Mutational analysis of a nanobody interface with a ribosomal protein/NADH dehydrogenase domain-containing protein

The starting nanobody sat against a helix, strand and loop surface of its target, a eukaryotic ribosomal protein/NADH dehydrogenase domain-containing protein. All structures and binding outcomes described here were computed; none was measured.

Target sequence: MASKLALNAAVSELRFVLCQSSPSSAGTREFVSKSYEAIKKANPRLPVLIREAAGAEPSLFVRTAPQGVEKRLSLANLNAADVKKALESLAK

Starting nanobody: QVQLVESGGGLVRTGGSLRLSCAASGSISEDVIFKWYRQAPGLQREWIATIQDEENPSYASSVEGRFTGSRENEETVYLYLNNLEPEDTAVYYCEVLDLERFPDYWGQGTQVTVSS

Co-folded model of the target and the binder:
Amino acid sequence: MASKLALNAAVSELRFVLCQSSPSSAGTREFVSKSYEAIKKANPRLPVLIREAAGAEPSLFVRTAPQGVEKRLSLANLNAADVKKALESLAK
Amino acid sequence: QVQLVESGGGLVRTGGSLRLSCAASGSISEDVIFKWYRQAPGLQREWIATIQDEENPSYASSVEGRFTGSRENEETVYLYLNNLEPEDTAVYYCEVLDLERFPDYWGQGTQVTVSS
Repeated sequence: MASKLALNAAVSELRFVLCQSSPSSAGTREFVSKSYEAIKKANPRLPVLIREAAGAEPSLFVRTAPQGVEKRLSLANLNAADVKKALESLAK
Repeated sequence: QVQLVESGGGLVRTGGSLRLSCAASGSISEDVIFKWYRQAPGLQREWIATIQDEENPSYASSVEGRFTGSRENEETVYLYLNNLEPEDTAVYYCEVLDLERFPDYWGQGTQVTVSS
């Protein structure tokens, strides 16, 4: 039913950027791998983009309506629980 | 605005211990994550620990087993440095990630020097 992953309605796009192999992205890789489906179920119309790039600093980009402002949070060296906490902060 | 102040650095002999602290002043969000980094002269800044509210901290392999992070309260974290080696000599920095507002705040650093 409703979950901690049901985000604020103002959130219009999520974009995760990560490196496929780097240790600094390991928590982000784990979180996305395990949680992508749950995020989509809780937010069926929200675009959730996953971008893999060699050497990329893991990041979460959040776009909000109506102004379309995009904010970036570095996810470097966060474990999967930390990344989950960051995403849950958007449910408020 | 938020200010971070690291303290507790100093000169210590090989095998010694120190406790570093990072205190946030000003208005921080309820949802924050603290991280520790260090930078030795001529080297890139190295992540060493991530500490979140009431969760298990994580550590870089270079310090795991020797360094322990803990959170005193919402505004203060500690890093316990044990079994110090000359290679641990660096300026140690604290960073706060504000998960509600997304700004990153950094402190000025505290010098740790380990003599042989």

Residues are numbered sequentially along each chain, without an antibody numbering scheme. In CDR1, Ile33 rested on target Leu78 and Asp82, and Asp31 reached target Lys85 and Lys92. Binder Lys35 and Thr50 hydrogen-bonded to the target backbone at Ala76 and Asn77, respectively, with framework Trp47 also against Asn77. In CDR3, Leu97 and Leu99 flanked target Leu73, Glu100 paired with target Lys92, and Phe102 lay across target Val62, Lys71, Arg72, Leu73 and Leu90. Each step mutated the current lead, initially this design.

1. The first step combined p.Asp53Phe in CDR2 with p.Leu99Tyr and p.Phe102Met in CDR3, and was strongly disfavored by the calculation. No reliable binding mode emerged. Asp53 had lacked a stable partner, whereas Leu99 and Phe102 had both covered hydrophobic target residues, making their replacement the likelier cause.

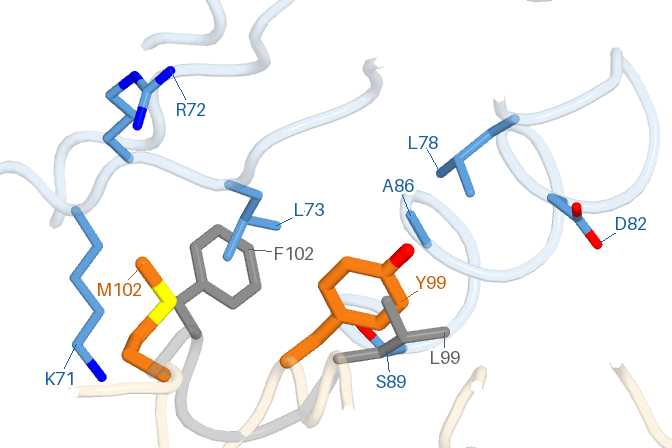
p.Leu99Tyr and p.Phe102Met near target Leu73, Ala86 and Ser89, with old side chains gray, new ones orange and target residues blue. Throughout, dashed lines are the polar contacts of just the one model drawn; some don't hold up in repeat predictions, and the text doesn't count them.

2. With p.Ile33Phe, p.Thr50Asp, p.Asp53Tyr and p.Leu97Trp, predicted affinity decreased. The nanobody docked differently: Phe33 met target Ser89, Trp97 moved to target Lys71 and Leu90, and Asp50 lacked the hydrogen bond to target Asn77. Tyr53 found no partner. The larger rings may not have fitted where Ile33 and Leu97 had bordered target Leu78.

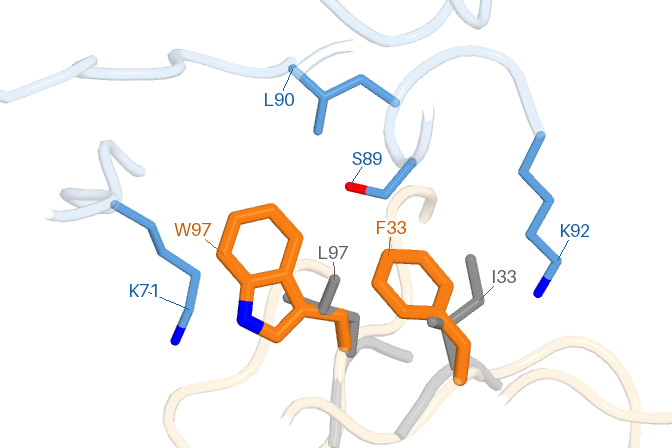
p.Leu97Trp and p.Ile33Phe near target Lys71, Ser89 and Leu90, with the earlier binder overlaid on the new pose.

3. The single CDR1 mutation p.Ile33Val caused a large decrease in predicted affinity. The variant could not be placed with confidence. Valine keeps isoleucine's branching but is one carbon shorter, suggesting that the extra reach toward target Leu78 and Asp82 mattered.

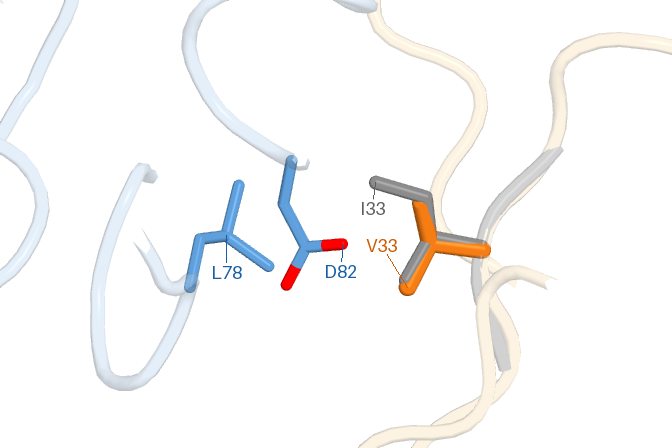
p.Ile33Val beside target Leu78 and Asp82, with the variant overlaid on the earlier pose.

4. When p.Glu30Asn, p.Val32Glu and p.Phe102Leu were introduced, the modelled interface deteriorated sharply. Again, no dependable pose was obtained. The two CDR1 positions had contributed little contact, so losing the broad Phe102 ring was a plausible, though unisolated, cause.

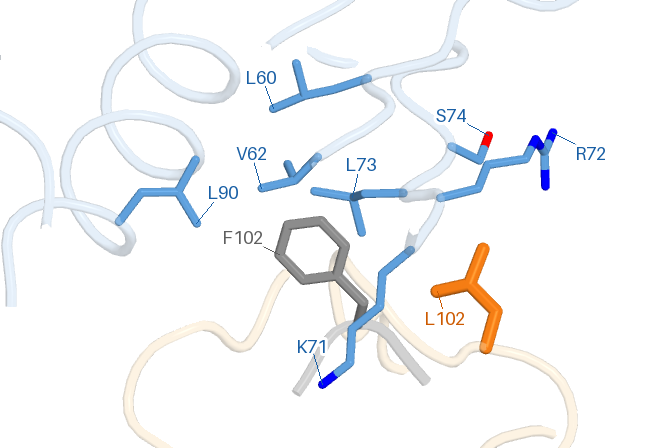
p.Phe102Leu near target Val62, Leu73 and Leu90, with the variant overlaid on the earlier pose.

5. The CDR2 mutation p.Gln52Gly increased predicted affinity, and the variant became the current lead. Gln52 had pressed against target Asp82, which glycine only grazed. Lost contact alone does not explain a gain, but glycine may have let the loop settle differently: neighboring Asp53 now formed a salt bridge with target Lys85.

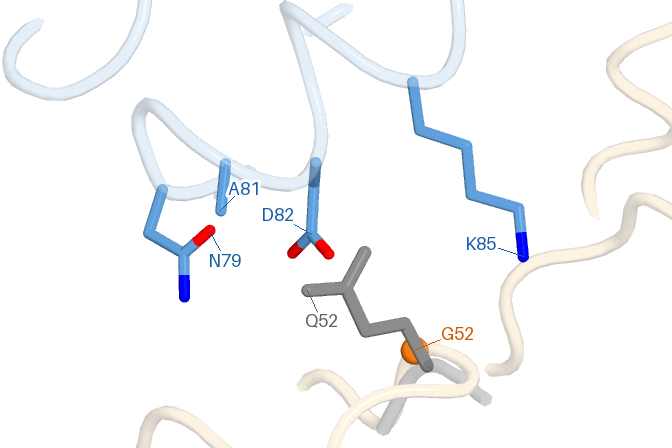
p.Gln52Gly beside target Asp82 and Lys85.

6. The combination of p.Asp53Ile, p.Glu55Thr and p.Pro103Gly was favored by the calculation and carried forward. Position 53 exchanged its salt bridge for a backbone hydrogen bond to target Asp82. Unlike the unengaged glutamate, Thr55 also hydrogen-bonded to Asp82 and lay against target Asn79, while Gly103 brushed target Leu73. Binder Leu97 gained contact with target Leu78, although Asp31 and Leu99 each lost a contact. Removing two acidic side chains near Asp82 and supplying a hydroxyl may have suited this patch.

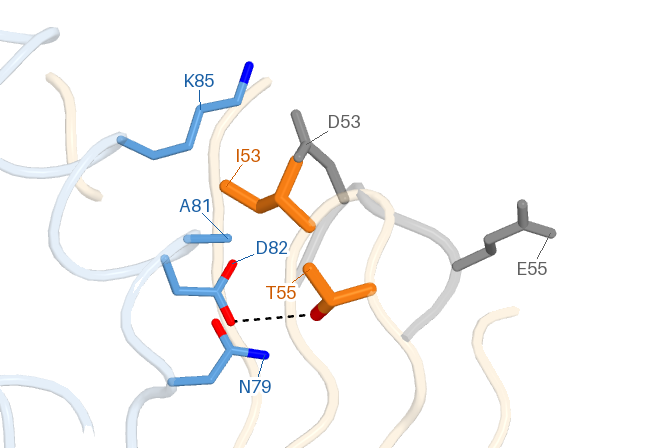
p.Asp53Ile and p.Glu55Thr near target Asn79, Asp82 and Lys85.

7. Predicted affinity decreased with p.Ile33Lys, p.Thr55Leu and p.Arg101Glu. Lys33 still reached target Leu78 and formed a salt bridge with target Asp82, and binder Asp31 paired with target Lys85. However, Leu55 made no lasting contact, binder Thr50 and Ile53 lost their hydrogen bonds, and position 101 stayed peripheral. The new charge pairs apparently did not compensate for the disrupted CDR2 bonding.

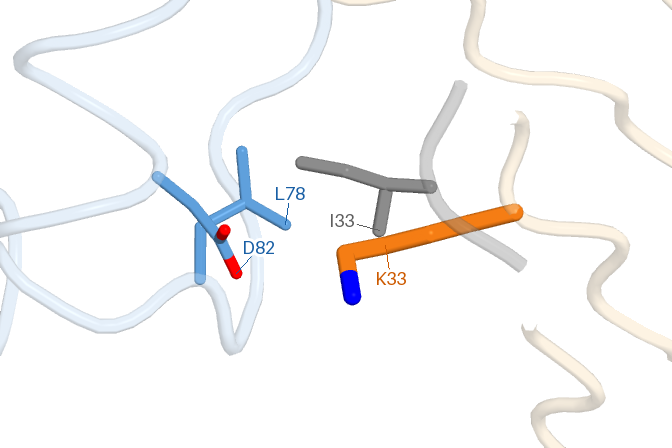
p.Ile33Lys beside target Leu78 and Asp82.

8. Introducing p.Thr55Ala, p.Ser58Asn and p.Leu97Pro made the modelled interface deteriorate markedly. Asn58 gained a hydrogen bond to the backbone of target Asn77, but Ala55, lacking a hydroxyl, left target Asn79 and Asp82. Pro97 gave up leucine's contacts with target Leu73 and Leu78 and may also have distorted CDR3.

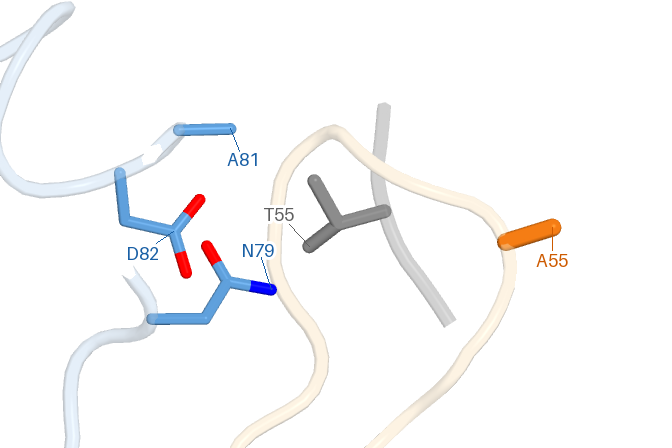
p.Thr55Ala near target Asn79, Ala81 and Asp82.

9. The CDR3 mutation p.Arg101Tyr left predicted affinity essentially unchanged and was not retained. Both side chains only skimmed target Lys71, consistent with a position at the edge of the interface. Binder Leu97 lost its contact with target Leu78 at no evident cost.

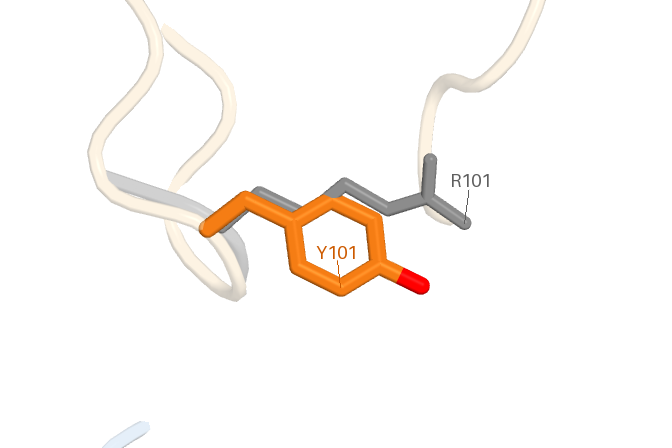
p.Arg101Tyr, with no target residue close enough to be drawn.

10. Together, p.Thr50Ile, p.Ile53Tyr, p.Arg101Gln and p.Asp104Leu were heavily disfavored by the calculation. Ile50 lay against target Asn77 and Leu78 but had no hydroxyl to bond to the backbone, and Tyr53 lost the hydrogen bond to target Asp82. Positions 101 and 104 had little contact before or after, which pointed toward the CDR2 mutations.

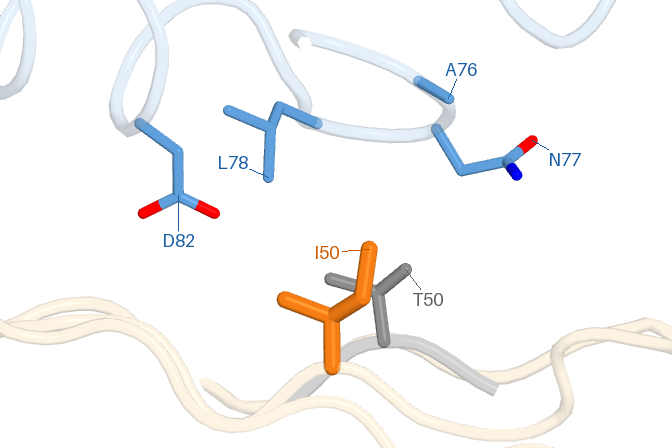
p.Thr50Ile near target Ala76, Asn77 and Leu78.

11. With p.Leu99Met alone, the modelled interface deteriorated. Methionine kept contact with target Ala86 and reached target Leu73 and Leu90, but lost target Lys85 and the backbone hydrogen bond to target Ser89. Binder Ile33 and Ile53 also disengaged from target Asp82. Leucine's branched shape may have seated the nanobody against the helix better than a longer, flexible chain.

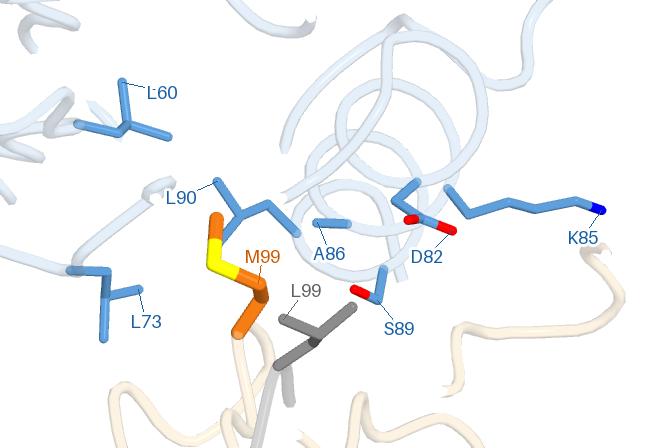
p.Leu99Met among target Leu73, Lys85, Ala86, Ser89 and Leu90.

12. After p.Lys35Asn, p.Gly52Tyr and p.Asp104Thr, predicted affinity was about the same, and the current lead stayed. Binder positions 35, 50 and 53 lost their hydrogen bonds. In exchange, Tyr52 lay on target Lys85, and binder Thr104, Tyr37 and Arg101 hydrogen-bonded to target Ser74, Asn77 and Lys71, respectively. Gains and losses appeared to balance, and a large residue at position 52 was tolerated in this setting.

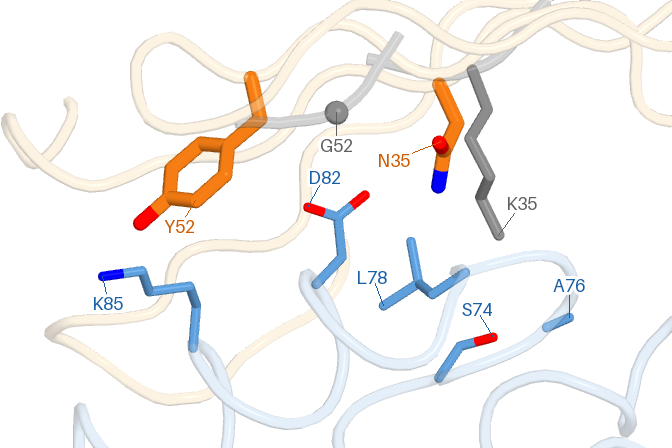
p.Lys35Asn and p.Gly52Tyr near target Ala76, Leu78, Asp82 and Lys85.

13. The modelled interface improved with p.Asp31Asn, p.Glu100Asp, p.Arg101Ser and p.Asp104Gly, giving a new current lead. Glu100 had by then only brushed target Ser89, whereas the shorter Asp100 formed a salt bridge with target Lys92. Asn31 and Ser101 touched the target lightly, Gly104 had no stable contact, and binder Leu97 left target Leu78. The salt bridge was the clearest gain, although its contribution was not isolated.

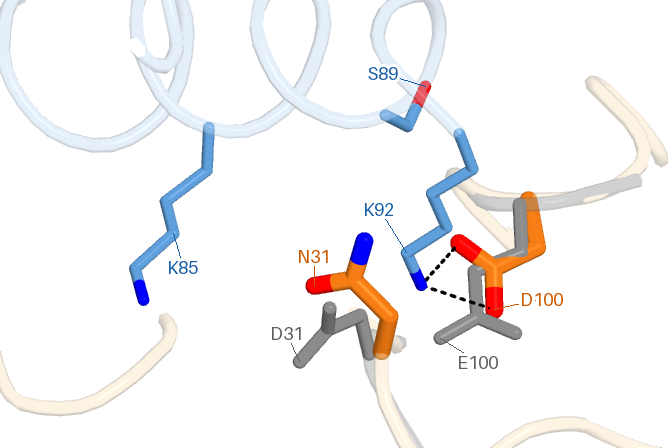
p.Glu100Asp and p.Asp31Asn near target Lys85, Ser89 and Lys92.

14. The mutations p.Glu30Asp, p.Asn56Pro and p.Ser58Thr had no appreciable effect on predicted affinity and were not kept. Position 30 remained unengaged, Pro56 lost a glancing contact with target Asn79, and Thr58 only skirted target Asn77 and Asn79. All three seemed marginal to the interface.

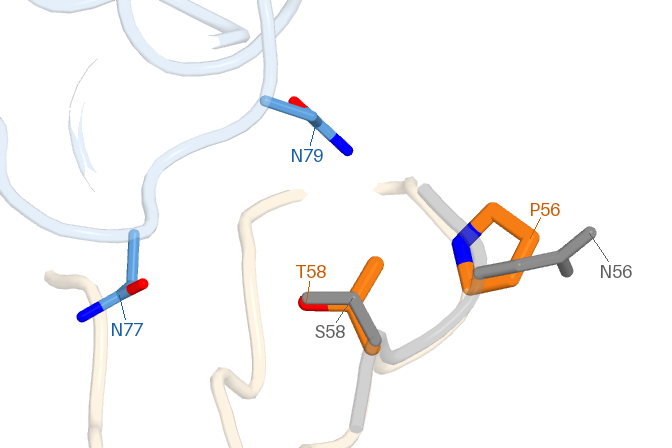
p.Ser58Thr and p.Asn56Pro near target Asn77 and Asn79.

15. Combining p.Ile33Leu, p.Thr50Ile and p.Phe102Ile decreased predicted affinity steeply. Leu33 preserved isoleucine's contacts, but Ile50 again lacked the hydrogen bond to target Asn77. Ile102 retained target Val62, Lys71 and Leu90 while losing Leu60, Arg72 and Leu73, suggesting that it underfilled the site. A new backbone hydrogen bond from binder Ser101 to target Lys71 did not offset these changes.

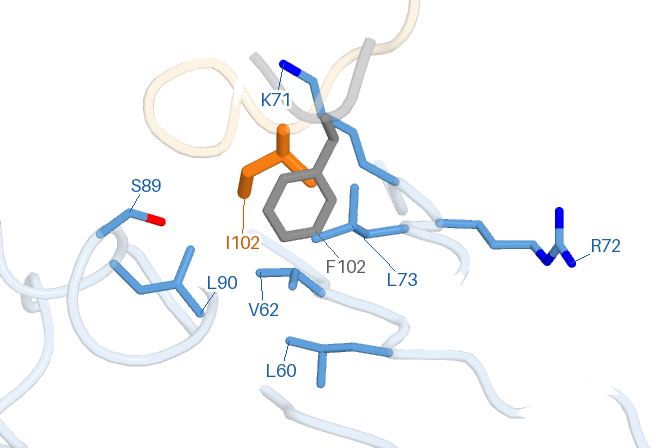
p.Phe102Ile among target Leu60, Val62, Leu73 and Leu90.

16. The set p.Gly52Phe, p.Leu99Asn, p.Ser101Asp and p.Phe102Tyr was strongly disfavored by the calculation. No trustworthy pose remained to examine. Positions 52 and 101 had made little contact, whereas Asn99 and Tyr102 would have brought polar groups to largely hydrophobic sites, a possible explanation.

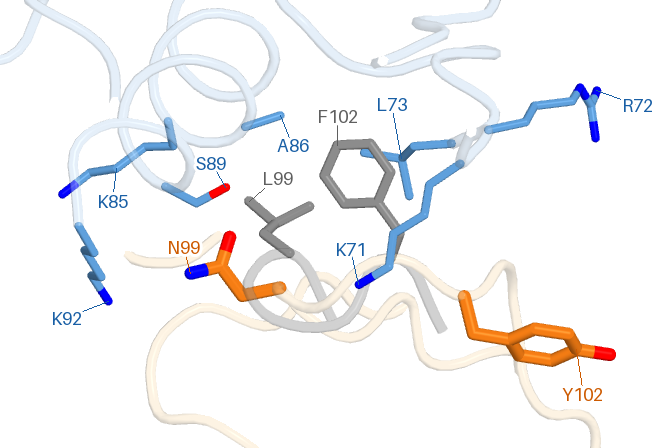
p.Phe102Tyr and p.Leu99Asn near target Leu73, Ala86 and Ser89, with the variant overlaid on the earlier pose.

The best design overall came from step 13 and carried p.Asp31Asn, p.Gln52Gly, p.Asp53Ile, p.Glu55Thr, p.Glu100Asp, p.Arg101Ser, p.Pro103Gly and p.Asp104Gly. Its interface was modelled with confidence, and its predicted affinity was far above that of the starting nanobody.

Final nanobody: QVQLVESGGGLVRTGGSLRLSCAASGSISENVIFKWYRQAPGLQREWIATIGIETNPSYASSVEGRFTGSRENEETVYLYLNNLEPEDTAVYYCEVLDLDSFGGYWGQGTQVTVSS

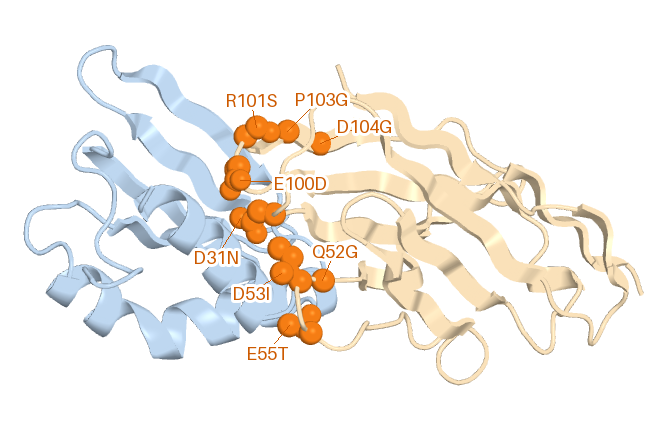
The whole final complex, with the target pale blue, the binder pale orange and side chains that differ from the start as orange spheres.

The predictions favored three hydrophobic anchors on the binder: Ile33 against target Leu78 and Asp82, Leu99 against target Lys85 and Ala86, and Phe102 in the patch around target Leu60, Val62, Leu73 and Leu90. Even conservative single mutations at positions 33 and 99 were disfavored. Every variant lacking Phe102 fared much worse, although each carried other mutations.

Around these anchors, the predictions favored hydrogen bonds from binder Lys35 and Thr50 to the backbone of the target loop, unless others replaced them. They also favored Gly52, followed by Ile53 and a small hydroxyl side chain at position 55 to engage target Asp82, and an aspartate at position 100 facing target Lys92. Binder positions 30, 56, 58, 101 and 104 appeared more permissive. The changes to avoid, on this computed evidence, were reshaping the anchors or making them polar, placing proline or tryptophan at position 97, and removing the hydroxyls of Thr50 and Thr55.